The target was a TrmB family transcriptional regulator from Morganellaceae.

Target sequence: MLKHNSMTEEAKLVLNAVTGEPATVGEVSQFTELTNSCCQLILTQLSMAGLIKENVKEKTYQNI

Starting antibody Fv, numbered sequentially along each chain: VH: QVQLVQSGAEVKKPGSSVKVSCKASGGTDNDFYSSWVRQAPGQGLEYLGWISTYYGFTKYNEKFKGRVTITADKSTSTAYMELSSLRSEDTAVYYCARDDGGSPRGFNLAYWGQGTMVTVSS VL: DVVMTQSPLSLPVTLGQPASISCRSSQSLLTSSSDKSFYWFQQRPGQSPRRLIYKMSSRDSGVPDRFSGSGSGTDFTLKISRVEAEDVGVYYCMQSLKMRATFGQGTKLEIK

Co-folded model of the target and the binder:
């Protein structure tokens, strides 16, 4: 069970966008309707916090 | 199998608000995704928005931004949709729908409620 | 916004004959998930909508195999190989590529 209540709304949307299947920053941006740069910043922050995993080869992110 | 039961029909005056409930029976999970869709008489389906209890967010159709509020109570497996500043064109059947669990990004609308008729008349 | 355009909007069909409904999206999908974002719904007279097809071509439980979905990119098709009386209703395509799902206008299927 994840504790998401303290996250920004944008971060919650990005986290949802990578749930279940991996997604590129472009796919996250398309789904959330946030800019690529906004999504990339959030994906990096979530990855650094250990909440999602990055696949460097595929350039994807995933919440497992 | 999940059955969604919605609250009963409502007759409202312009400018007022309506709150429709949607309770799942037979479901076992406290977290859920719930969507709301409406259908004006003789018209097609129109998406209003959705809520995720997994991640604690809502997302609304921009057409209804500021007038629609979607909430949920996980302990009763119930979602709510409130539409404010009602106008005659808001007369429609309002449906809730639910994801069947674990769907990527949350939009599979597997289960539907019976609908709630909301009539807005002066 | 992704606009879903259905054709035809009215579809009279003779019992036992095939029917075909087209749906076109206004946005070309450049991601690997486009086929996962397309759905077909059936709404029989006086009833709530019912999901028929998910992931573009997968039938829901209890949906007869005379229903099939196909397509790619921006063009999707629902086919009914042999129309039966119970198939009367309005059919909607939907896509959920963005967090705001959109429906087509609906296709009313009627028996001639």
């Amino acid at each position: 069970m994840l504790k998401h209540n303290s996250m920004t709304e944008e971060a919650k949307l990005v986290l949802n966008a990578v749930t279940g299947e991996p997604a590129t920053v472009g796919e996250v941006s398309q789904f959330t309707e946030l800019t690529n740069s906004c999504c990339q910043l959030i994906l990096t922050q979530l990855s650094m916090a250990g909440l999602i995993k990055e696949n460097v080869k595929e350039k994807t992110y995933q919440n497992i | 199998q999940v059955q969604l039961v919605q609250s009963g029909a409502e007759v409202k005056k312009p400018g007022s608000s309506v709150k429709v409930s949607c309770k799942a029976s037979g479901g076992t999970d406290n977290d859920f995704y719930s969507s709301w869709v409406r259908q004006a008489p003789g018209q097609g389906l129109e998406y209003l928005g959705w809520i995720s209890t997994y991640y604690g967010f809502t997302k609304y159709n921009e057409k209804f931004k500021g007038r629609v509020t979607i909430t949920a109570d996980k302990s009763t497996s119930t979602a709510y949709m409130e539409l404010s500043s009602l106008r005659s064109e808001d007369t429609a059947v309002y449906y809730c729908a639910r994801d069947d669990g674990g769907s990527p990004r949350g939009f599979n609308l597997a289960y539907w409620g019976q609908g709630t008729m909301v009539t807005v008349s002066s | 916004d992704v606009v879903m355009t259905q054709s035809p909007l009215s579809l009279p069909v003779t019992l036992g004959q095939p029917a075909s409904i087209s749906c076109r999206s206004s946005q070309s999908l450049l991601t690997s998930s486009s086929d996962k974002s397309f759905y077909w719904f059936q709404q029989r007279p006086g009833q709530s909508p019912r999901r028929l097809i998910y992931k573009m071509s997968s039938r829901d439980s209890g949906v007869p195999d005379r229903f099939s979905g196909s397509g790619s990119g921006t063009d999707f098709t629902l086919k009914i190989s042999r129309v039966e009386a119970e198939d009367v209703g309005v059919y909607y395509c939907m896509q959920s590529l963005k967090m705001r799902a959109t429906f087509g206008q609906g296709t009313k299927l009627e028996i001639k």

Every structure and binding outcome here was a prediction from modelling, not a measurement.

The first mutant, heavy Y54->H with heavy R105->Q, was predicted to impair binding severely. In the starting baseline, heavy Y54 made a backbone hydrogen bond to target H4, while heavy R105, in CDR-H3, hydrogen-bonded to the backbone of target A17 and lay against A17 and F31. Glutamine may have lacked the necessary reach, but the mutant had no reliable pose to confirm this.

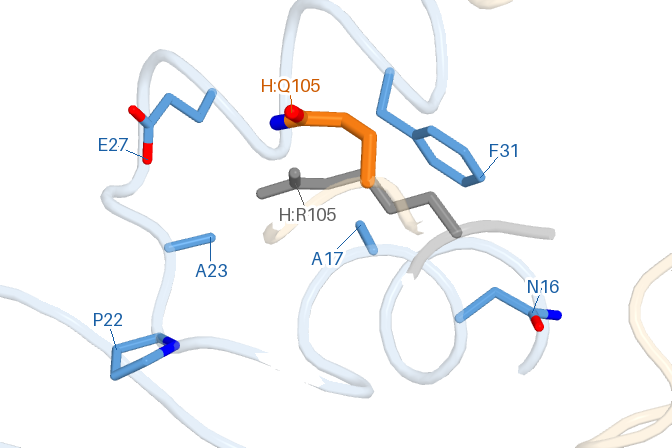
Heavy R105->Q near target A17 and F31, with the old side chain gray, the new one orange and target residues blue. The close-ups each come from a single predicted structure, whose polar contacts are dashed; the description keeps to bonds found in a majority of the models.

Heavy Y54->L with heavy P104->L was predicted to impair binding. Heavy P104 had rested against target E21, and its ring may also have held CDR-H3 in shape. Neither leucine could be placed with confidence, and their effects could not be separated.

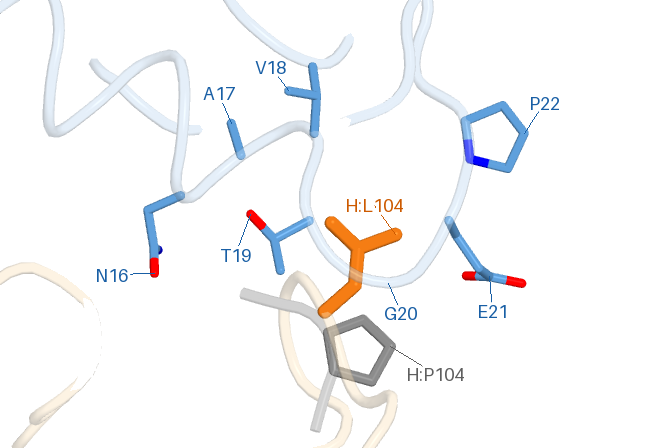
Heavy P104->L beside target G20, E21 and P22.

For light K98->W with light R100->Y, the prediction was greatly impaired binding. Both CDR-L3 residues had met target E33, the lysine by packing and the arginine through a salt bridge. Bulky, neutral rings plausibly suited this acidic spot poorly, though their contacts remained unresolved.

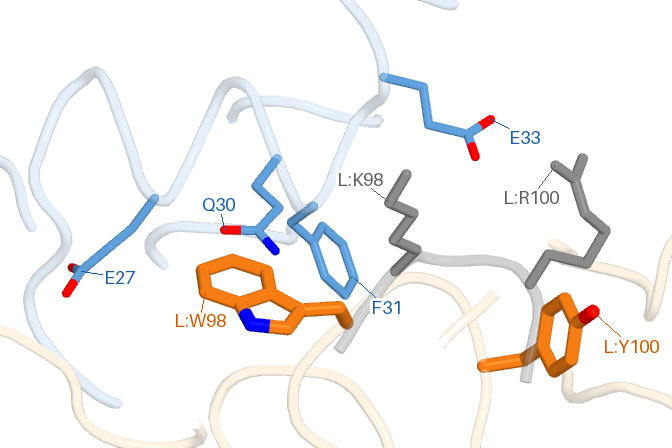
Light K98->W and light R100->Y near target Q30, F31 and E33.

Pairing heavy Y55->F with light R100->K was predicted to impair binding. Heavy Y55, in CDR-H2, had nestled against target H4, L15, N16 and T19 and hydrogen-bonded to T19 and N63. Phenylalanine lacked the hydroxyl for such bonds, while lysine kept the charge facing target E33 but changed its geometry. No dependable pose showed which mattered.

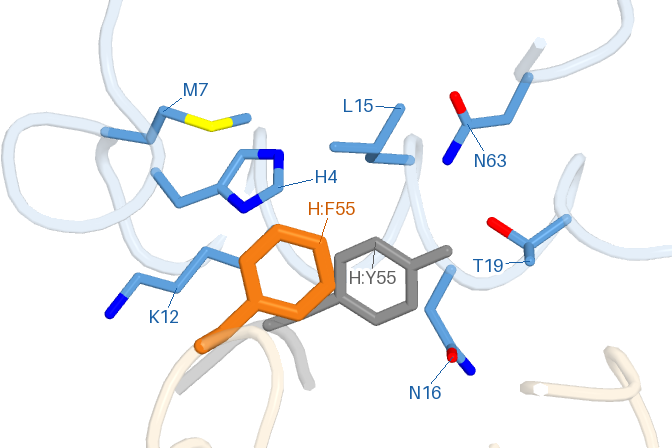
Heavy Y55->F among target H4, L15, N16, T19 and N63.

Heavy T58->Y and light Q27->T together were predicted to impair binding sharply. Heavy T58 had no persistent target contact, and light Q27 only grazed target Q30. These contacts did not explain the loss, and the mutant's pose was uncertain.

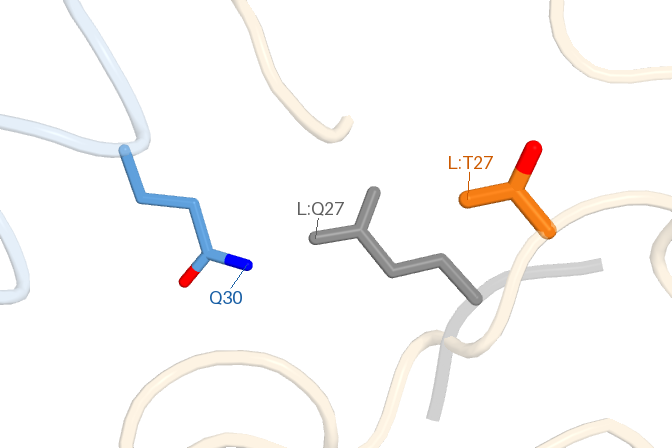
Light Q27->T near target Q30.

The mutant carrying heavy F57->W and heavy R105->S was predicted to impair binding greatly. Heavy F57 had lain against target L13 and N16. Tryptophan may have crowded that helix, and serine was probably too short to replace arginine against target F31, but no trustworthy pose supported either inference.

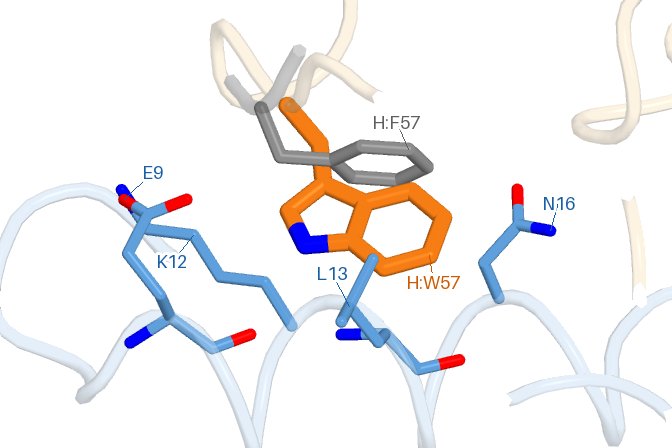
Heavy F57->W, overlaid on the baseline pose, near target K12, L13 and N16.

With heavy P104->A and heavy R105->K, binding was predicted to be impaired. The new contacts could not be assigned. Keeping a positive charge was apparently insufficient when CDR-H3 lost both the proline beside target E21 and the arginine beside target A17 and F31.

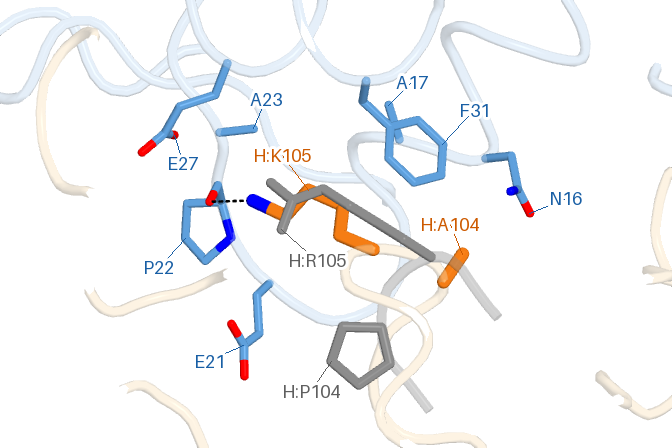
Heavy P104->A and heavy R105->K near target A17, E21 and F31.

Heavy Y55->Q plus light S96->I was predicted to impair binding severely. Glutamine could still form hydrogen bonds but offered no ring to target H4, L15 and N16. Isoleucine added bulk where light S96 had only brushed target F31. Without a settled pose, either remained a possible cause.

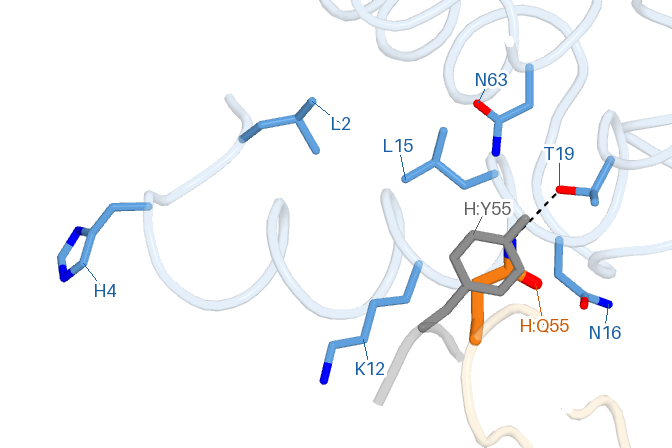
Heavy Y55->Q among target H4, L15, N16, T19 and N63.

Combining heavy Y55->D with light M99->L was predicted to impair binding by a wide margin. Aspartate put a short, charged group in the tyrosine's packing site, a likely cost. Leucine introduced branching where light M99 had touched target L13, F31 and T32. Neither replacement was reliably located.

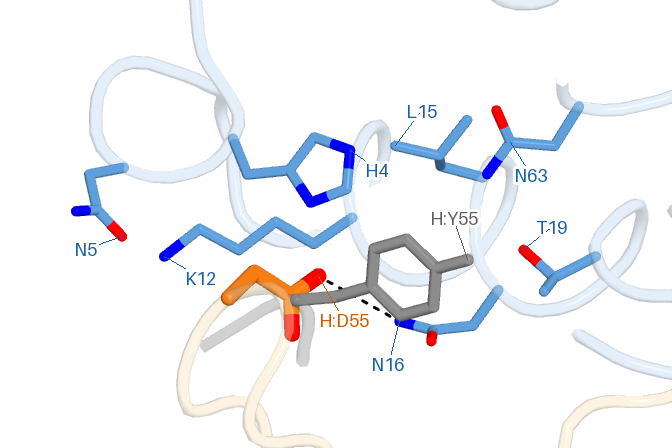
Heavy Y55->D near target H4, L15, N16, T19 and N63.

Heavy Y33->D with light M99->Y was predicted to impair binding. Heavy Y33, in CDR-H1, had hydrogen-bonded to target N16. Aspartate may have fallen short of that partner, and tyrosine may have been too large beside target L13 and F31, although the modelled arrangement was doubtful.

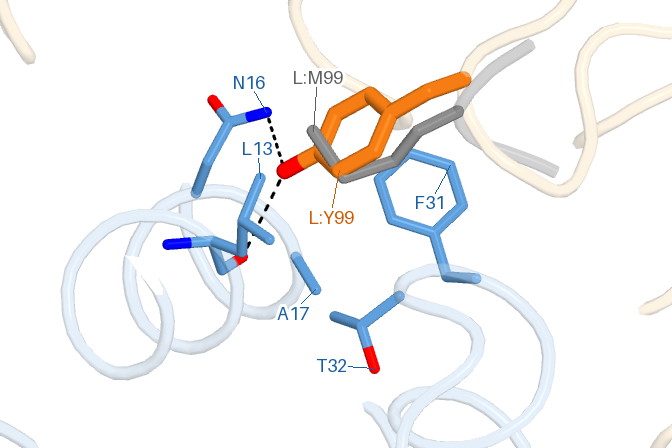
Light M99->Y near target L13, F31 and T32.

For heavy Y33->N with light K98->L, strongly impaired binding was predicted. Asparagine was polar but lacked tyrosine's reach toward target N16, and leucine removed a positive charge beside target E33. Either could have hurt, and no credible pose distinguished them. The starting design remained the baseline.

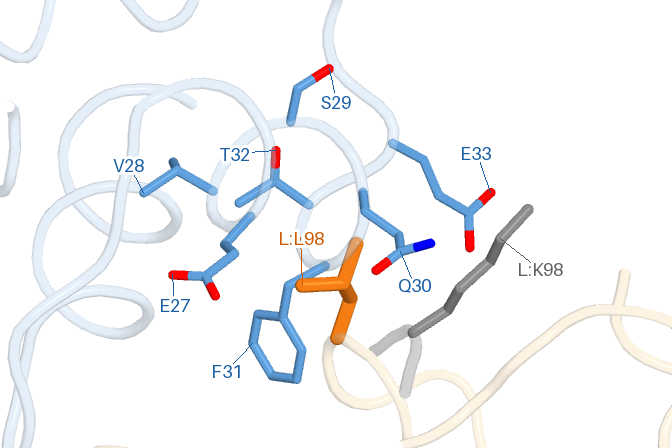
Light K98->L, overlaid on the baseline pose, near target Q30 and E33.

Heavy F57->L with light M99->A was predicted to improve binding greatly. Heavy L57 retained contact with target L13 and N16 and added K12. Light A99 gave up target L13 and T32 but kept both its packing and its backbone-to-backbone hydrogen bond with F31.

Elsewhere, heavy Y33 settled against target N16, light L30 against target E27 and light K98 against target Q30. Light L97 loosened from target Q30, and light R100 lost its salt bridge to target E33. Smaller side chains around target L13 may have let the loops seat better, though neither substitution could be credited alone. Both entered the baseline.

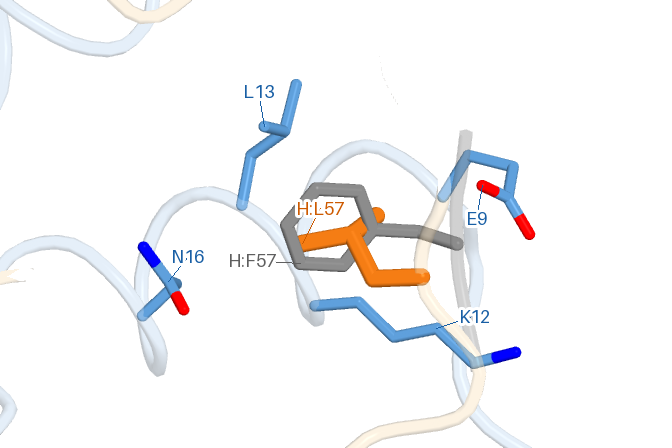
Heavy F57->L beside target E9, K12, L13 and N16.

Adding heavy G56->D and light L97->I was predicted to improve binding. Heavy G56 had only skimmed target K12, whereas D56 made a backbone hydrogen bond to it. The negative charge may also have suited the lysine, though no salt bridge appeared there. Light I97 turned a glancing contact with target Q30 into packing, and light R100 regained its bridge to target E33. The pair was carried forward, with individual contributions unresolved.

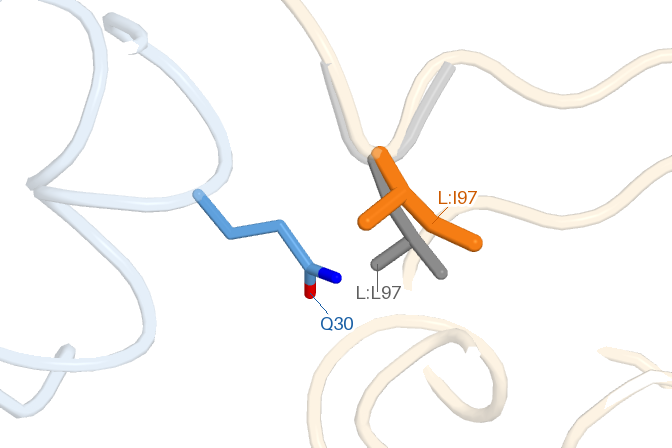
Light L97->I beside target Q30.

Light L30->V with light R100->P was predicted to impair binding relative to this baseline. Light L30 had leaned on target E27 and Q30 and made a backbone hydrogen bond to Q30. The shorter valine held no steady contact, nor did proline in place of the salt-bridging arginine. Light I97 and K98 also lost packing against target Q30 and E33, respectively. New contacts, including a salt bridge from heavy K59 to target E33, apparently did not compensate.

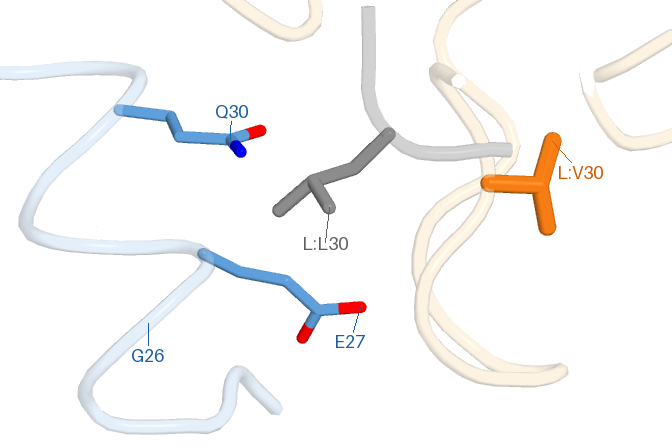
Light L30->V near target G26, E27 and Q30.

Heavy Y54->L with heavy S103->A was predicted to leave binding essentially unchanged. Heavy L54 made a backbone hydrogen bond to target H4, which the tyrosine scarcely reached in this baseline, and heavy position 103 had no stable contact either way. The bridge from light R100 to target E33 disappeared, perhaps offsetting the gain. Neither substitution was kept.

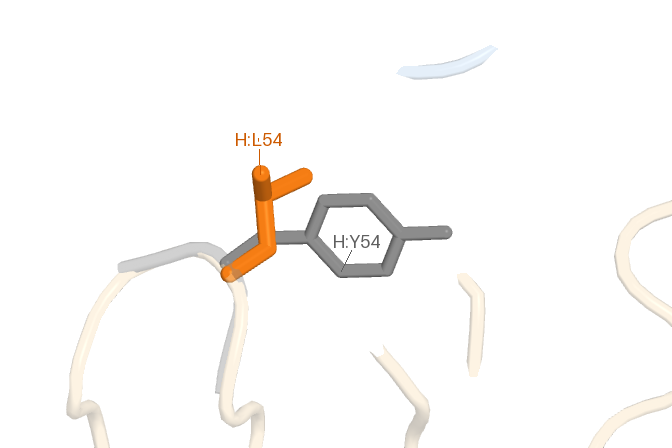
Heavy Y54->L, with no target residue near enough to be drawn.

Heavy T53->P together with heavy P104->G was predicted to impair binding severely. Heavy position 53 had no lasting target contact before or after, and heavy G104 barely reached target E21. Heavy R105 gained a salt bridge to target E27 but lost its backbone hydrogen bond to N16 and its packing against F31. Heavy W50 slipped off target N16, while heavy Y55 gained packing against target T19. Glycine may have loosened CDR-H3, or proline may have distorted CDR-H2.

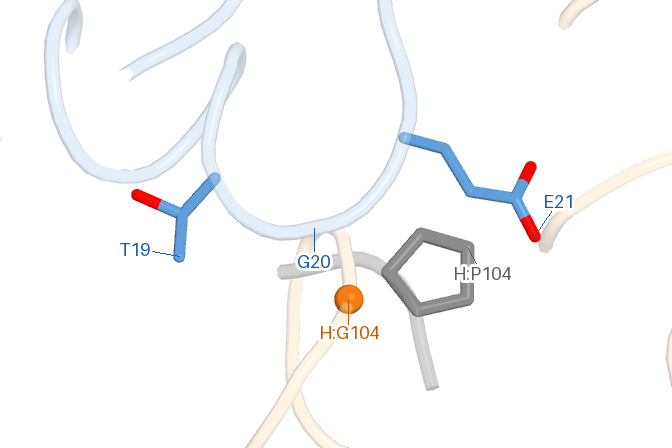
Heavy P104->G near target T19, G20 and E21.

The best design overall carried heavy G56->D, heavy F57->L, light L97->I and light M99->A. Its interface was modelled with confidence, and it was predicted to bind far better than the start.

Final sequence: VH: QVQLVQSGAEVKKPGSSVKVSCKASGGTDNDFYSSWVRQAPGQGLEYLGWISTYYDLTKYNEKFKGRVTITADKSTSTAYMELSSLRSEDTAVYYCARDDGGSPRGFNLAYWGQGTMVTVSS VL: DVVMTQSPLSLPVTLGQPASISCRSSQSLLTSSSDKSFYWFQQRPGQSPRRLIYKMSSRDSGVPDRFSGSGSGTDFTLKISRVEAEDVGVYYCMQSIKARATFGQGTKLEIK

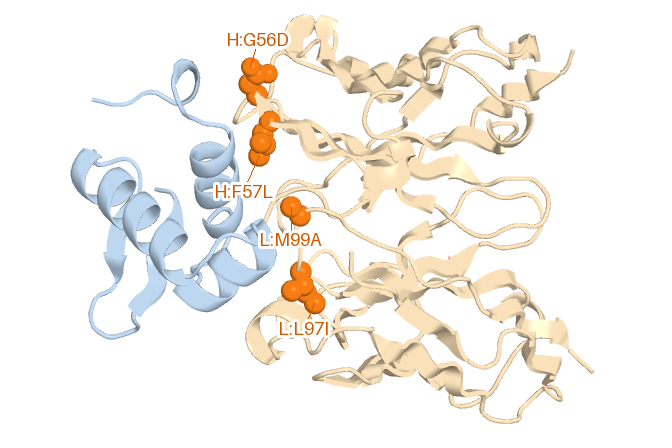
The whole final complex, with the target pale blue, the binder pale orange and side chains that differ from the start as orange spheres.

The predictions favored a heavy chain that surrounded target N16 with aromatic Y33, W50 and Y55, the last also hydrogen-bonding to target T19 and N63. Nearby, they favored aspartate at heavy 56 and a medium-sized leucine at heavy 57, facing target K12 and L13. In CDR-H3, they favored rigid heavy P104 against target E21 and long heavy R105 across target A17 and F31.

In the light chain, the preferred pattern was a small alanine at 99 with its backbone bonded to target F31, and aliphatic L30 and I97 against target Q30. Basic side chains met the target's acids: light K36 at E27, light K55 at E21, and light K98 and R100 at E33, although the arginine's bridge was not indispensable.

The predictions argued against replacing heavy Y33, Y55, P104 or R105, putting larger rings at heavy 57 or light 99, shortening light L30, or removing charge at light 98 and 100. Because substitutions always came in pairs, each single-position preference remained an inference.